Substitutions in an antibody Fv modelled against CHCHD7

Target, human coiled-coil-helix-coiled-coil-helix domain-containing protein 7 (CHCHD7): MPSVTQRLRDPDINPCLSESDASTRCLDENNYDRERCSTYFLRYKNCRRFWNSIVMQRRKNGVKPFMPTAAERDEILRAVGNMPY

Starting Fv, numbered sequentially along each chain: VH: EVQLVESGAEVKKPGSSVKVSCKASGGTFSDYAISWVRQAPGQGPEWMGMIIPIFGKAKYAQKFQGRVTITADDFAGTVYMELSSLRSEDTAMYYCAREDWSPYYYMDVWGKGTTVTVSS VL: QSVLTQPPSVSAAPGQKVTISCSGSSSNIGNNYVSWYQQLPGTAPKLLIYDNNKRPSGIPDRFSGSKSGTSATLGITGLQTGDEANYYCGTWDRSLKAGVVFGGGTKLTVL

Computed backbone of the complex, before any changes:
């Protein structure tokens, strides 16, 4: 099985990779002062919520893969118009 | 309701190490941070450090820097705290506590705690 | 010595009200949100107040929190014997070695 690190870095598995990287970078730069990183954490959280809602919708409609691939996610975001997170 | 369960009580000799685990009853810690807090008899709580399991990032209180290591296996839903070079002053109740993703540093779920006793 | 200062004890009769103070500095209470925890005898601490004045689900509104400057206050009205506990404030401290700090605790006795 892929390691925890490999799965978290796979863009087809982790839809929020850039948001995770931004959050990690903020923590490193600010000595883990989470309050200074709250905007990045919120974006990560909203990213997770958005894609989880898409997964639920695709499960309901029988569309596979349930987590859209990176290419499919680009299309979905383009269709939404404004960045939802 | 999420519950946190620490591993069982331990009795240790001075100079040794202890490793305590913390498991979530209802899933993983991937959306949360986990703090370790200890409380010596008759004293207030004392924060030891924290980890954000999905980032694998730990931050330690200055007092414990160099003696404490906090790690996570997010897929097993388990966080570990290891305290080395034990002294009698390390005798305390040890808690794991969950923090919401809130930037405001509050602990919304606490484990029941586990005792570490250091005696010769 | 605790970074956050609380009175060691307070007391009042059932049905009355009490306040518990928590004094800190600009590096902690002054620029960060405060939480309060109740610890009943023999149990783990339990979150009572977060973000200075918010109650988690299940905490009755007779528990309230406020903050002014570098001090925070927990208010408890309609005291019940079941409120006998130790109460702790907590917050983030932004000084050189940043981290979570707690008060030393206040023992509430209901007479």
């Amino acid at each position: 099985m892929p390691s925890v690190t490999q799965r978290l870095r796979d863009p087809d598995i982790n839809p929020c990779l850039s948001e995770s990287d931004a959050s990690t970078r903020c923590l490193d730069e600010n000595n883990y002062d989470r309050e200074r990183c709250s905007t990045y954490f919120l974006r990560y959280k909203n990213c997770r919520r958005f894609w989880n809602s898409i997964v639920m919708q695709r499960r309901k409609n029988g569309v596979k893969p349930f987590m859209p691939t990176a290419a499919e996610r680009d299309e979905i975001l383009r269709a939404v118009g404004n960045m939802p997170y | 309701e999420v519950q946190l369960v620490e591993s069982g009580a331990e009795v240790k000799k001075p100079g040794s190490s202890v490793k305590v685990s913390c498991k979530a009853s209802g899933g993983t810690f991937s959306d949360y941070a986990i703090s370790w807090v200890r409380q010596a008899p008759g004293q207030g709580p004392e924060w030891m450090g924290m980890i954000i399991p999905i980032f694998g990032k730990a931050k330690y209180a200055q007092k414990f820097q160099g003696r404490v290591t906090i790690t996570a296996d997010d897929f097993a839903g388990t966080v570990y705290m290891e305290l080395s070079s034990l002294r009698s002053e390390d005798t305390a109740m040890y808690y794991c506590a969950r923090e919401d993703w809130s930037p405001y540093y509050y602990m919304d779920v606490w484990g029941k705690g586990t005792t570490v006793t250091v005696s010769s | 010595q605790s970074v956050l200062t609380q009175p060691p004890s307070v007391s009042a009769a059932p049905g009355q009200k009490v306040t518990i103070s928590c004094s800190g500095s600009s590096s902690n209470i002054g620029n960060n949100y405060v939480s309060w925890y109740q610890q009943l005898p023999g149990t783990a601490p339990k979150l009572l107040i977060y973000d200075n004045n918010k109650r988690p689900s299940g905490i009755p509104d007779r528990f309230s929190g406020s903050k002014s400057g570098t001090s925070a206050t927990l208010g408890i009205t309609g005291l019940q014997t079941g409120d006998e506990a130790n109460y702790y404030c907590g917050t983030w401290d932004r000084s050189l070695k940043a981290g979570v700090v707690f008060g030393g605790g206040t023992k509430l006795t209901v007479l």

All structures and binding outcomes here were predicted by computer, not measured.

Variant 1. The starting design received heavy-chain S30->D/K59->N/Y104->R and light-chain N32->A. Heavy-chain K59 had hydrogen-bonded to target N31 and rested against target Y32, while heavy-chain Y104 lay against target E35. The other two sites made only glancing contact. The variant was predicted to bind about the same, so the start remained the current lead. Heavy-chain R104 gained a salt bridge to target E35 and heavy-chain N59 lost the hydrogen bond, changes that may have cancelled.

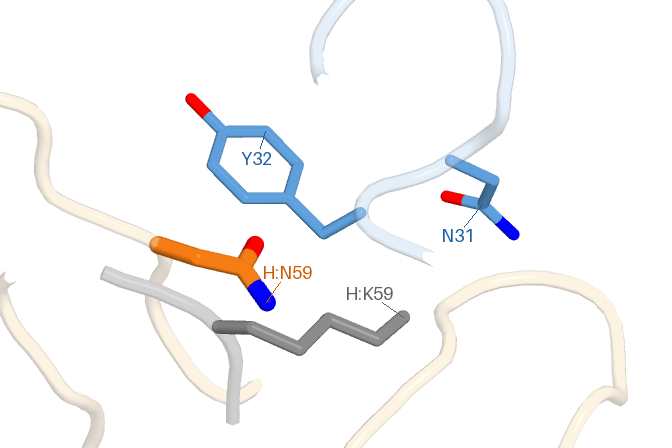
Heavy-chain K59->N beside target N31 and Y32, with the old side chain gray, the new one orange and target residues blue. In every panel, a dashed line is a polar contact in that particular model; the discussion ignores those that don't recur across predictions.

Variant 2. The substitutions were heavy-chain S30->E/F55->N/K59->S/Y105->D. Heavy-chain F55 had covered target S20 and S23, and heavy-chain Y105 had hydrogen-bonded to the backbone of target Y32 and R34. Checked in silico, this looked like a downgrade and was dropped. No reliable pose emerged, so it is only a guess that replacing two aromatic rings with small polar groups cost useful packing.

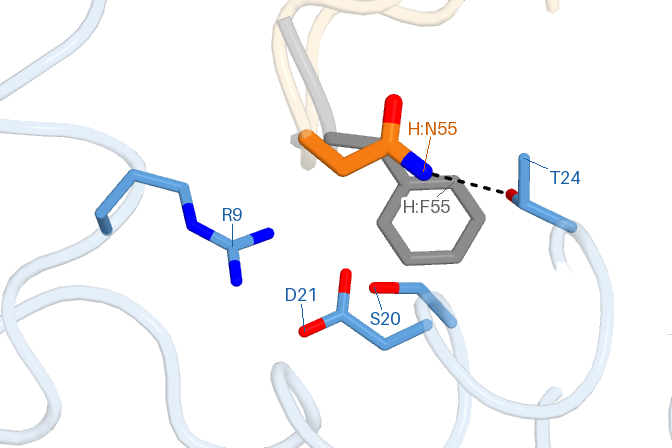
Heavy-chain F55->N near target R9, S20, D21 and T24, with the old binder superimposed on the new pose.

Variant 3. Heavy-chain S30->D/K57->T/P103->K came with light-chain K97->N. Heavy-chain K57 had touched target T24 and Y32 and formed a salt bridge with D28, while heavy-chain P103 sat against target E35 and S38. With these substitutions the complex was expected to be far more stable, and the variant became the current lead. Heavy-chain T57 traded the salt bridge for a hydrogen bond to target Y32. In CDR-H3, K103 and W101 gained backbone hydrogen bonds to target R34, and heavy-chain S102 bonded to target K45. Removing proline may have let the loop settle, although no substitution was tested alone.

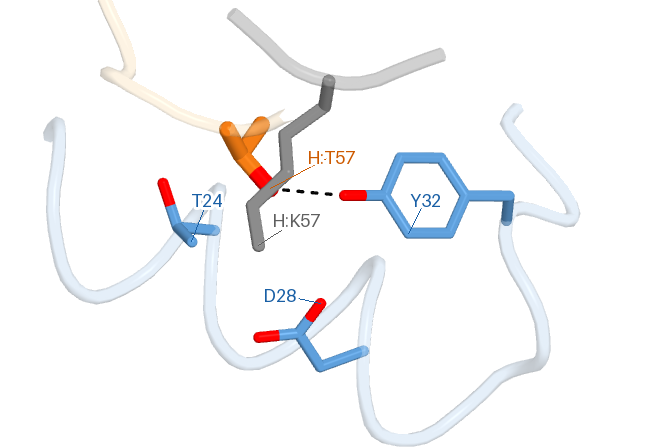
Heavy-chain K57->T with target T24, D28 and Y32.

Variant 4. Heavy-chain D30->Y/Y104->W replaced an aspartate with no steady partner and the tyrosine against target E35. In the model, the pair appeared to compromise binding and was not kept. Heavy-chain Y30 reached target L8 and R48, and heavy-chain W104 moved onto target Y32 and R34. However, heavy-chain K103 and Y105 lost hydrogen bonds to target R34 and Y32, respectively, suggesting that the added bulk disturbed CDR-H3 in this combination.

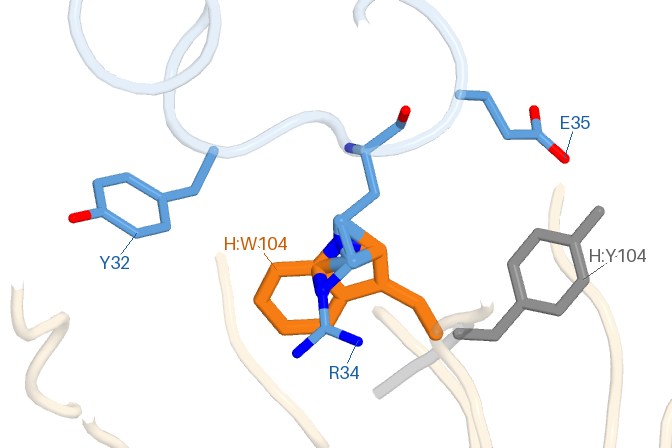
Heavy-chain Y104->W with target Y32, R34 and E35.

Variant 5. Heavy-chain T57->K/E99->D was combined with light-chain N97->Y, a site without steady contact. Heavy-chain T57 had hydrogen-bonded to target Y32, and heavy-chain E99 had paired with target R34. The modelled interface bound about as well as before, leaving the current lead in place. The lysine recovered its salt bridge to target D28 at the cost of the hydrogen bond, and the shorter aspartate still reached target R34. These may have been even exchanges.

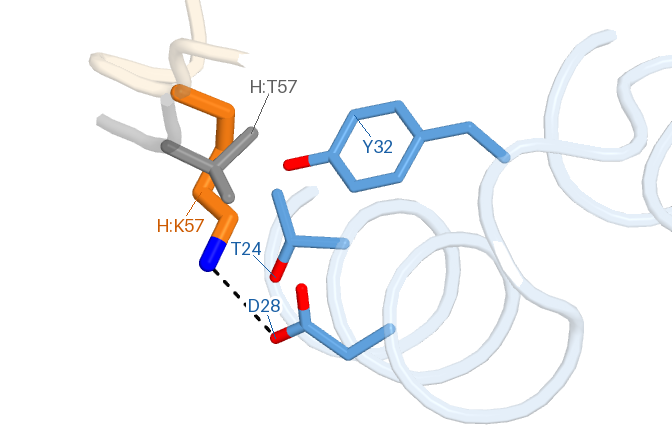
Heavy-chain T57->K with target T24, D28 and Y32.

Variant 6. Heavy-chain D30->E alone lengthened a CDR-H1 side chain that had no steady partner. Computationally it looked like a wash and was not carried forward. The glutamate formed a salt bridge with target R48, but an ion pair at the edge of an interface competes with water and probably added little.

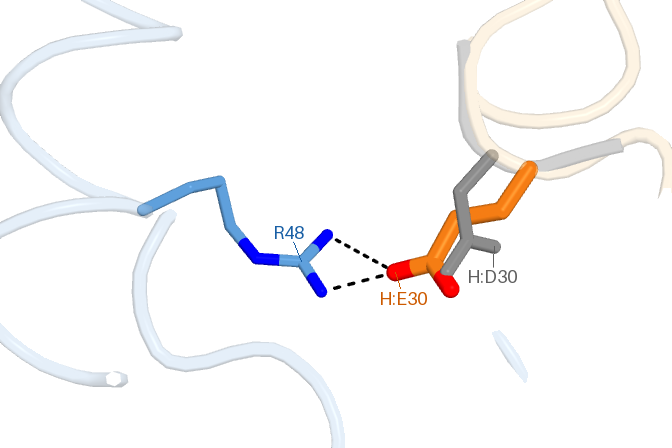
Heavy-chain D30->E with target R48.

Variant 7. Heavy-chain T57->K/Y104->F accompanied light-chain S35->N/N97->Y. The old heavy-chain residues had touched target T24, Y32 and E35, while neither light-chain site had a steady contact. Given these substitutions, the complex was predicted to be more stable, and it became the current lead. Heavy-chain K57 again paired with target D28, and heavy-chain F104 stayed against target E35. Variant 5 had shared two of the substitutions without benefit, which points tentatively to heavy-chain F104 or light-chain N35, though neither gained a contact.

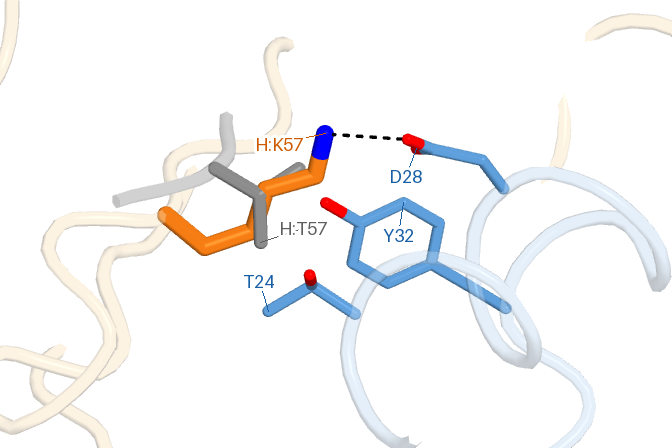
Heavy-chain T57->K among target T24, D28 and Y32.

Variant 8. The substitutions were heavy-chain F55->E/G56->F/W101->F/F104->N. Heavy-chain F55 had lain across target S20, S23, T24 and Y44, and heavy-chain W101 across target F41, Y44 and K45. By the calculation, the set appeared to compromise binding severely and was discarded. The pose shifted. Heavy-chain E55 paired with target R9 but sat near the like charge of target D21, while heavy-chain F101 no longer reached target Y44 or K45. Repulsion and lost aromatic packing may both have contributed.

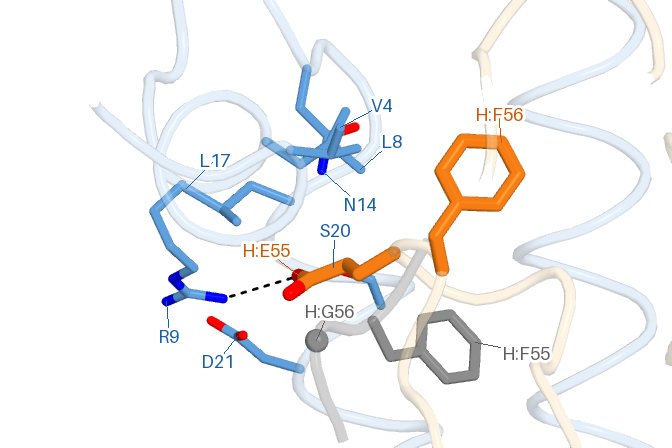
Heavy-chain F55->E/G56->F with target residues including V4, L8, R9, S20 and D21.

Variant 9. Heavy-chain D30->Q/W101->L/F104->R came with light-chain Y33->H/L96->N. The tryptophan had the broadest contacts, the phenylalanine touched target E35, and the rest only grazed the target. This interface was predicted to bind far worse, so the current lead stood. Heavy-chain L101 touched target R34 but lost the backbone hydrogen bond and the packing against target F41, Y44 and K45. Heavy-chain R104 paired with target E35, as in variant 1. Losing the tryptophan was the likeliest cause, though it was never isolated.

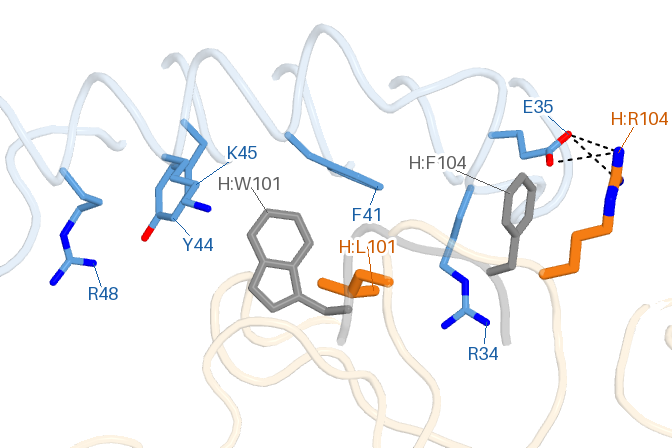
Heavy-chain W101->L/F104->R with target R34, E35, F41, Y44, K45 and R48.

Variant 10. Heavy-chain D30->N/D31->S/E99->D/M107->F was joined by light-chain N31->S. Of these sites, only heavy-chain E99 had a steady contact, its salt bridge with target R34. In silico this looked like an upgrade, and it became the current lead. Heavy-chain D99 kept the bridge and no new contacts appeared, so the contacts did not explain the gain.

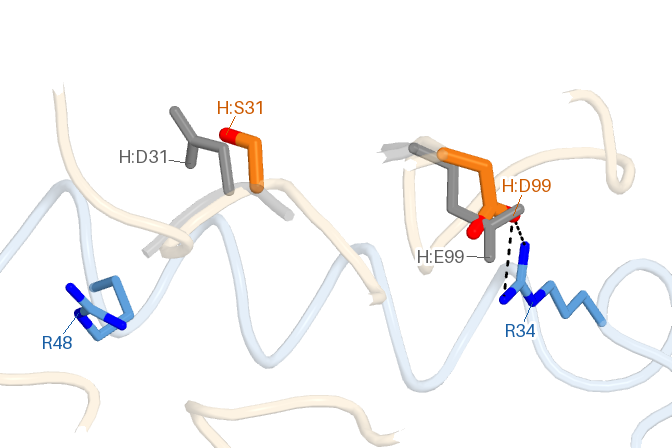
Heavy-chain E99->D/D31->S with target R34 and R48.

Variant 11. Heavy-chain N30->S and light-chain S31->N restored two starting residues at sites lacking steady contact. The resulting complex was expected to be about as stable as before, and the current lead was retained. Neither restored residue engaged the target, suggesting that the previous gain lay among heavy-chain S31, D99 and F107.

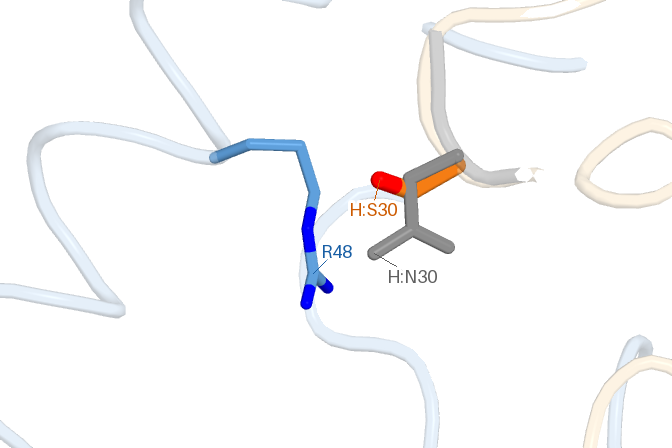
Heavy-chain N30->S with target R48.

Variant 12. The substitutions were heavy-chain A33->Q/K57->T/K103->D. The alanine had brushed target R34, heavy-chain K57 had paired with target D28, and heavy-chain K103 had a backbone hydrogen bond to target R34. According to the prediction, binding appeared much weaker, and the variant was set aside. Heavy-chain Q33 hydrogen-bonded to target R34, heavy-chain D103 kept the backbone bond, and the bridge to target D28 vanished. Threonine had been tolerated earlier, so crowding by the glutamine or a poorly placed aspartate seemed more plausible, but the contacts did not settle it.

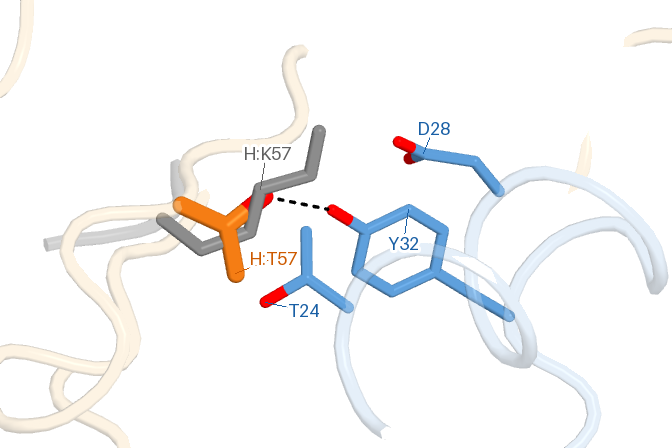
Heavy-chain K57->T beside target T24, D28 and Y32.

Variant 13. Heavy-chain P53->I changed a CDR-H2 proline that had only skimmed target L8. The modelled interface bound worse, and the proline stayed. Isoleucine made no steady contact, and heavy-chain D73 lost target V4, while light-chain contacts rearranged around target N31 and D33. The proline probably helped to hold its loop in shape.

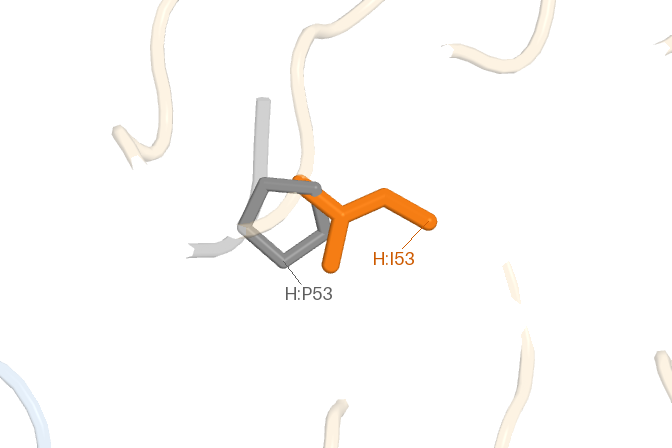
Heavy-chain P53->I, with no target residue near enough to draw.

Variant 14. The substitutions were heavy-chain N30->S/K103->E/F104->W. The lysine had made a backbone hydrogen bond to target R34, and the phenylalanine had lightly touched target R34 and E35. Checked by computer, the set looked like a wash and was not adopted. Heavy-chain E103 formed a salt bridge with target K45, and heavy-chain W104 took over the backbone bond. Heavy-chain position 103 therefore seemed not to need a positive charge.

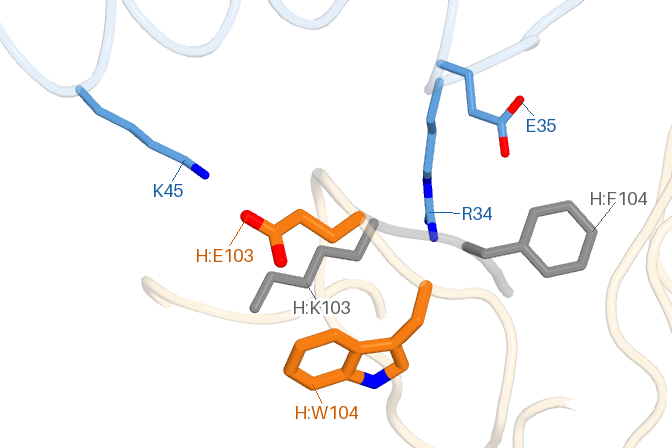
Heavy-chain K103->E/F104->W with target R34, E35 and K45.

The best design overall was variant 10, predicted to bind far better than the start: VH: EVQLVESGAEVKKPGSSVKVSCKASGGTFNSYAISWVRQAPGQGPEWMGMIIPIFGKAKYAQKFQGRVTITADDFAGTVYMELSSLRSEDTAMYYCARDDWSKFYYFDVWGKGTTVTVSS VL: QSVLTQPPSVSAAPGQKVTISCSGSSSNIGSNYVNWYQQLPGTAPKLLIYDNNKRPSGIPDRFSGSKSGTSATLGITGLQTGDEANYYCGTWDRSLYAGVVFGGGTKLTVL

It carried heavy-chain S30->N/D31->S/E99->D/P103->K/Y104->F/M107->F and light-chain N31->S/S35->N/K97->Y.

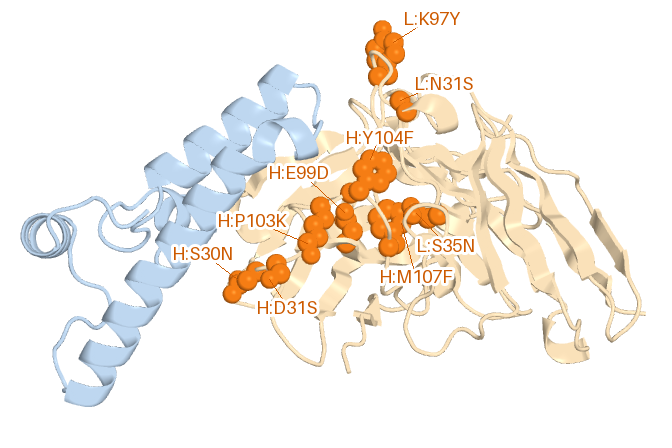
The whole final complex, with the target pale blue, the binder pale orange and side chains that differ from the start as orange spheres.

The predictions favored a CDR-H3 gathered around target R34. On the heavy chain, that meant an acid at 99, a hydrogen-bonding tyrosine at 105, and probably a residue other than proline at 103. They also favored large aromatics against the target helices: heavy-chain W101 on target F41, Y44 and K45, and heavy-chain F55 on target S20, S23 and T24. Heavy-chain 57 accepted lysine or threonine, while light-chain W92 and R94, never varied, met target Y32 and D33. Extra salt bridges from heavy-chain 30 or 104 brought no evident gain. The changes to avoid were replacing heavy-chain P53 and, on the evidence of combined substitutions, shrinking the aromatics at heavy-chain 55, 101 and 105.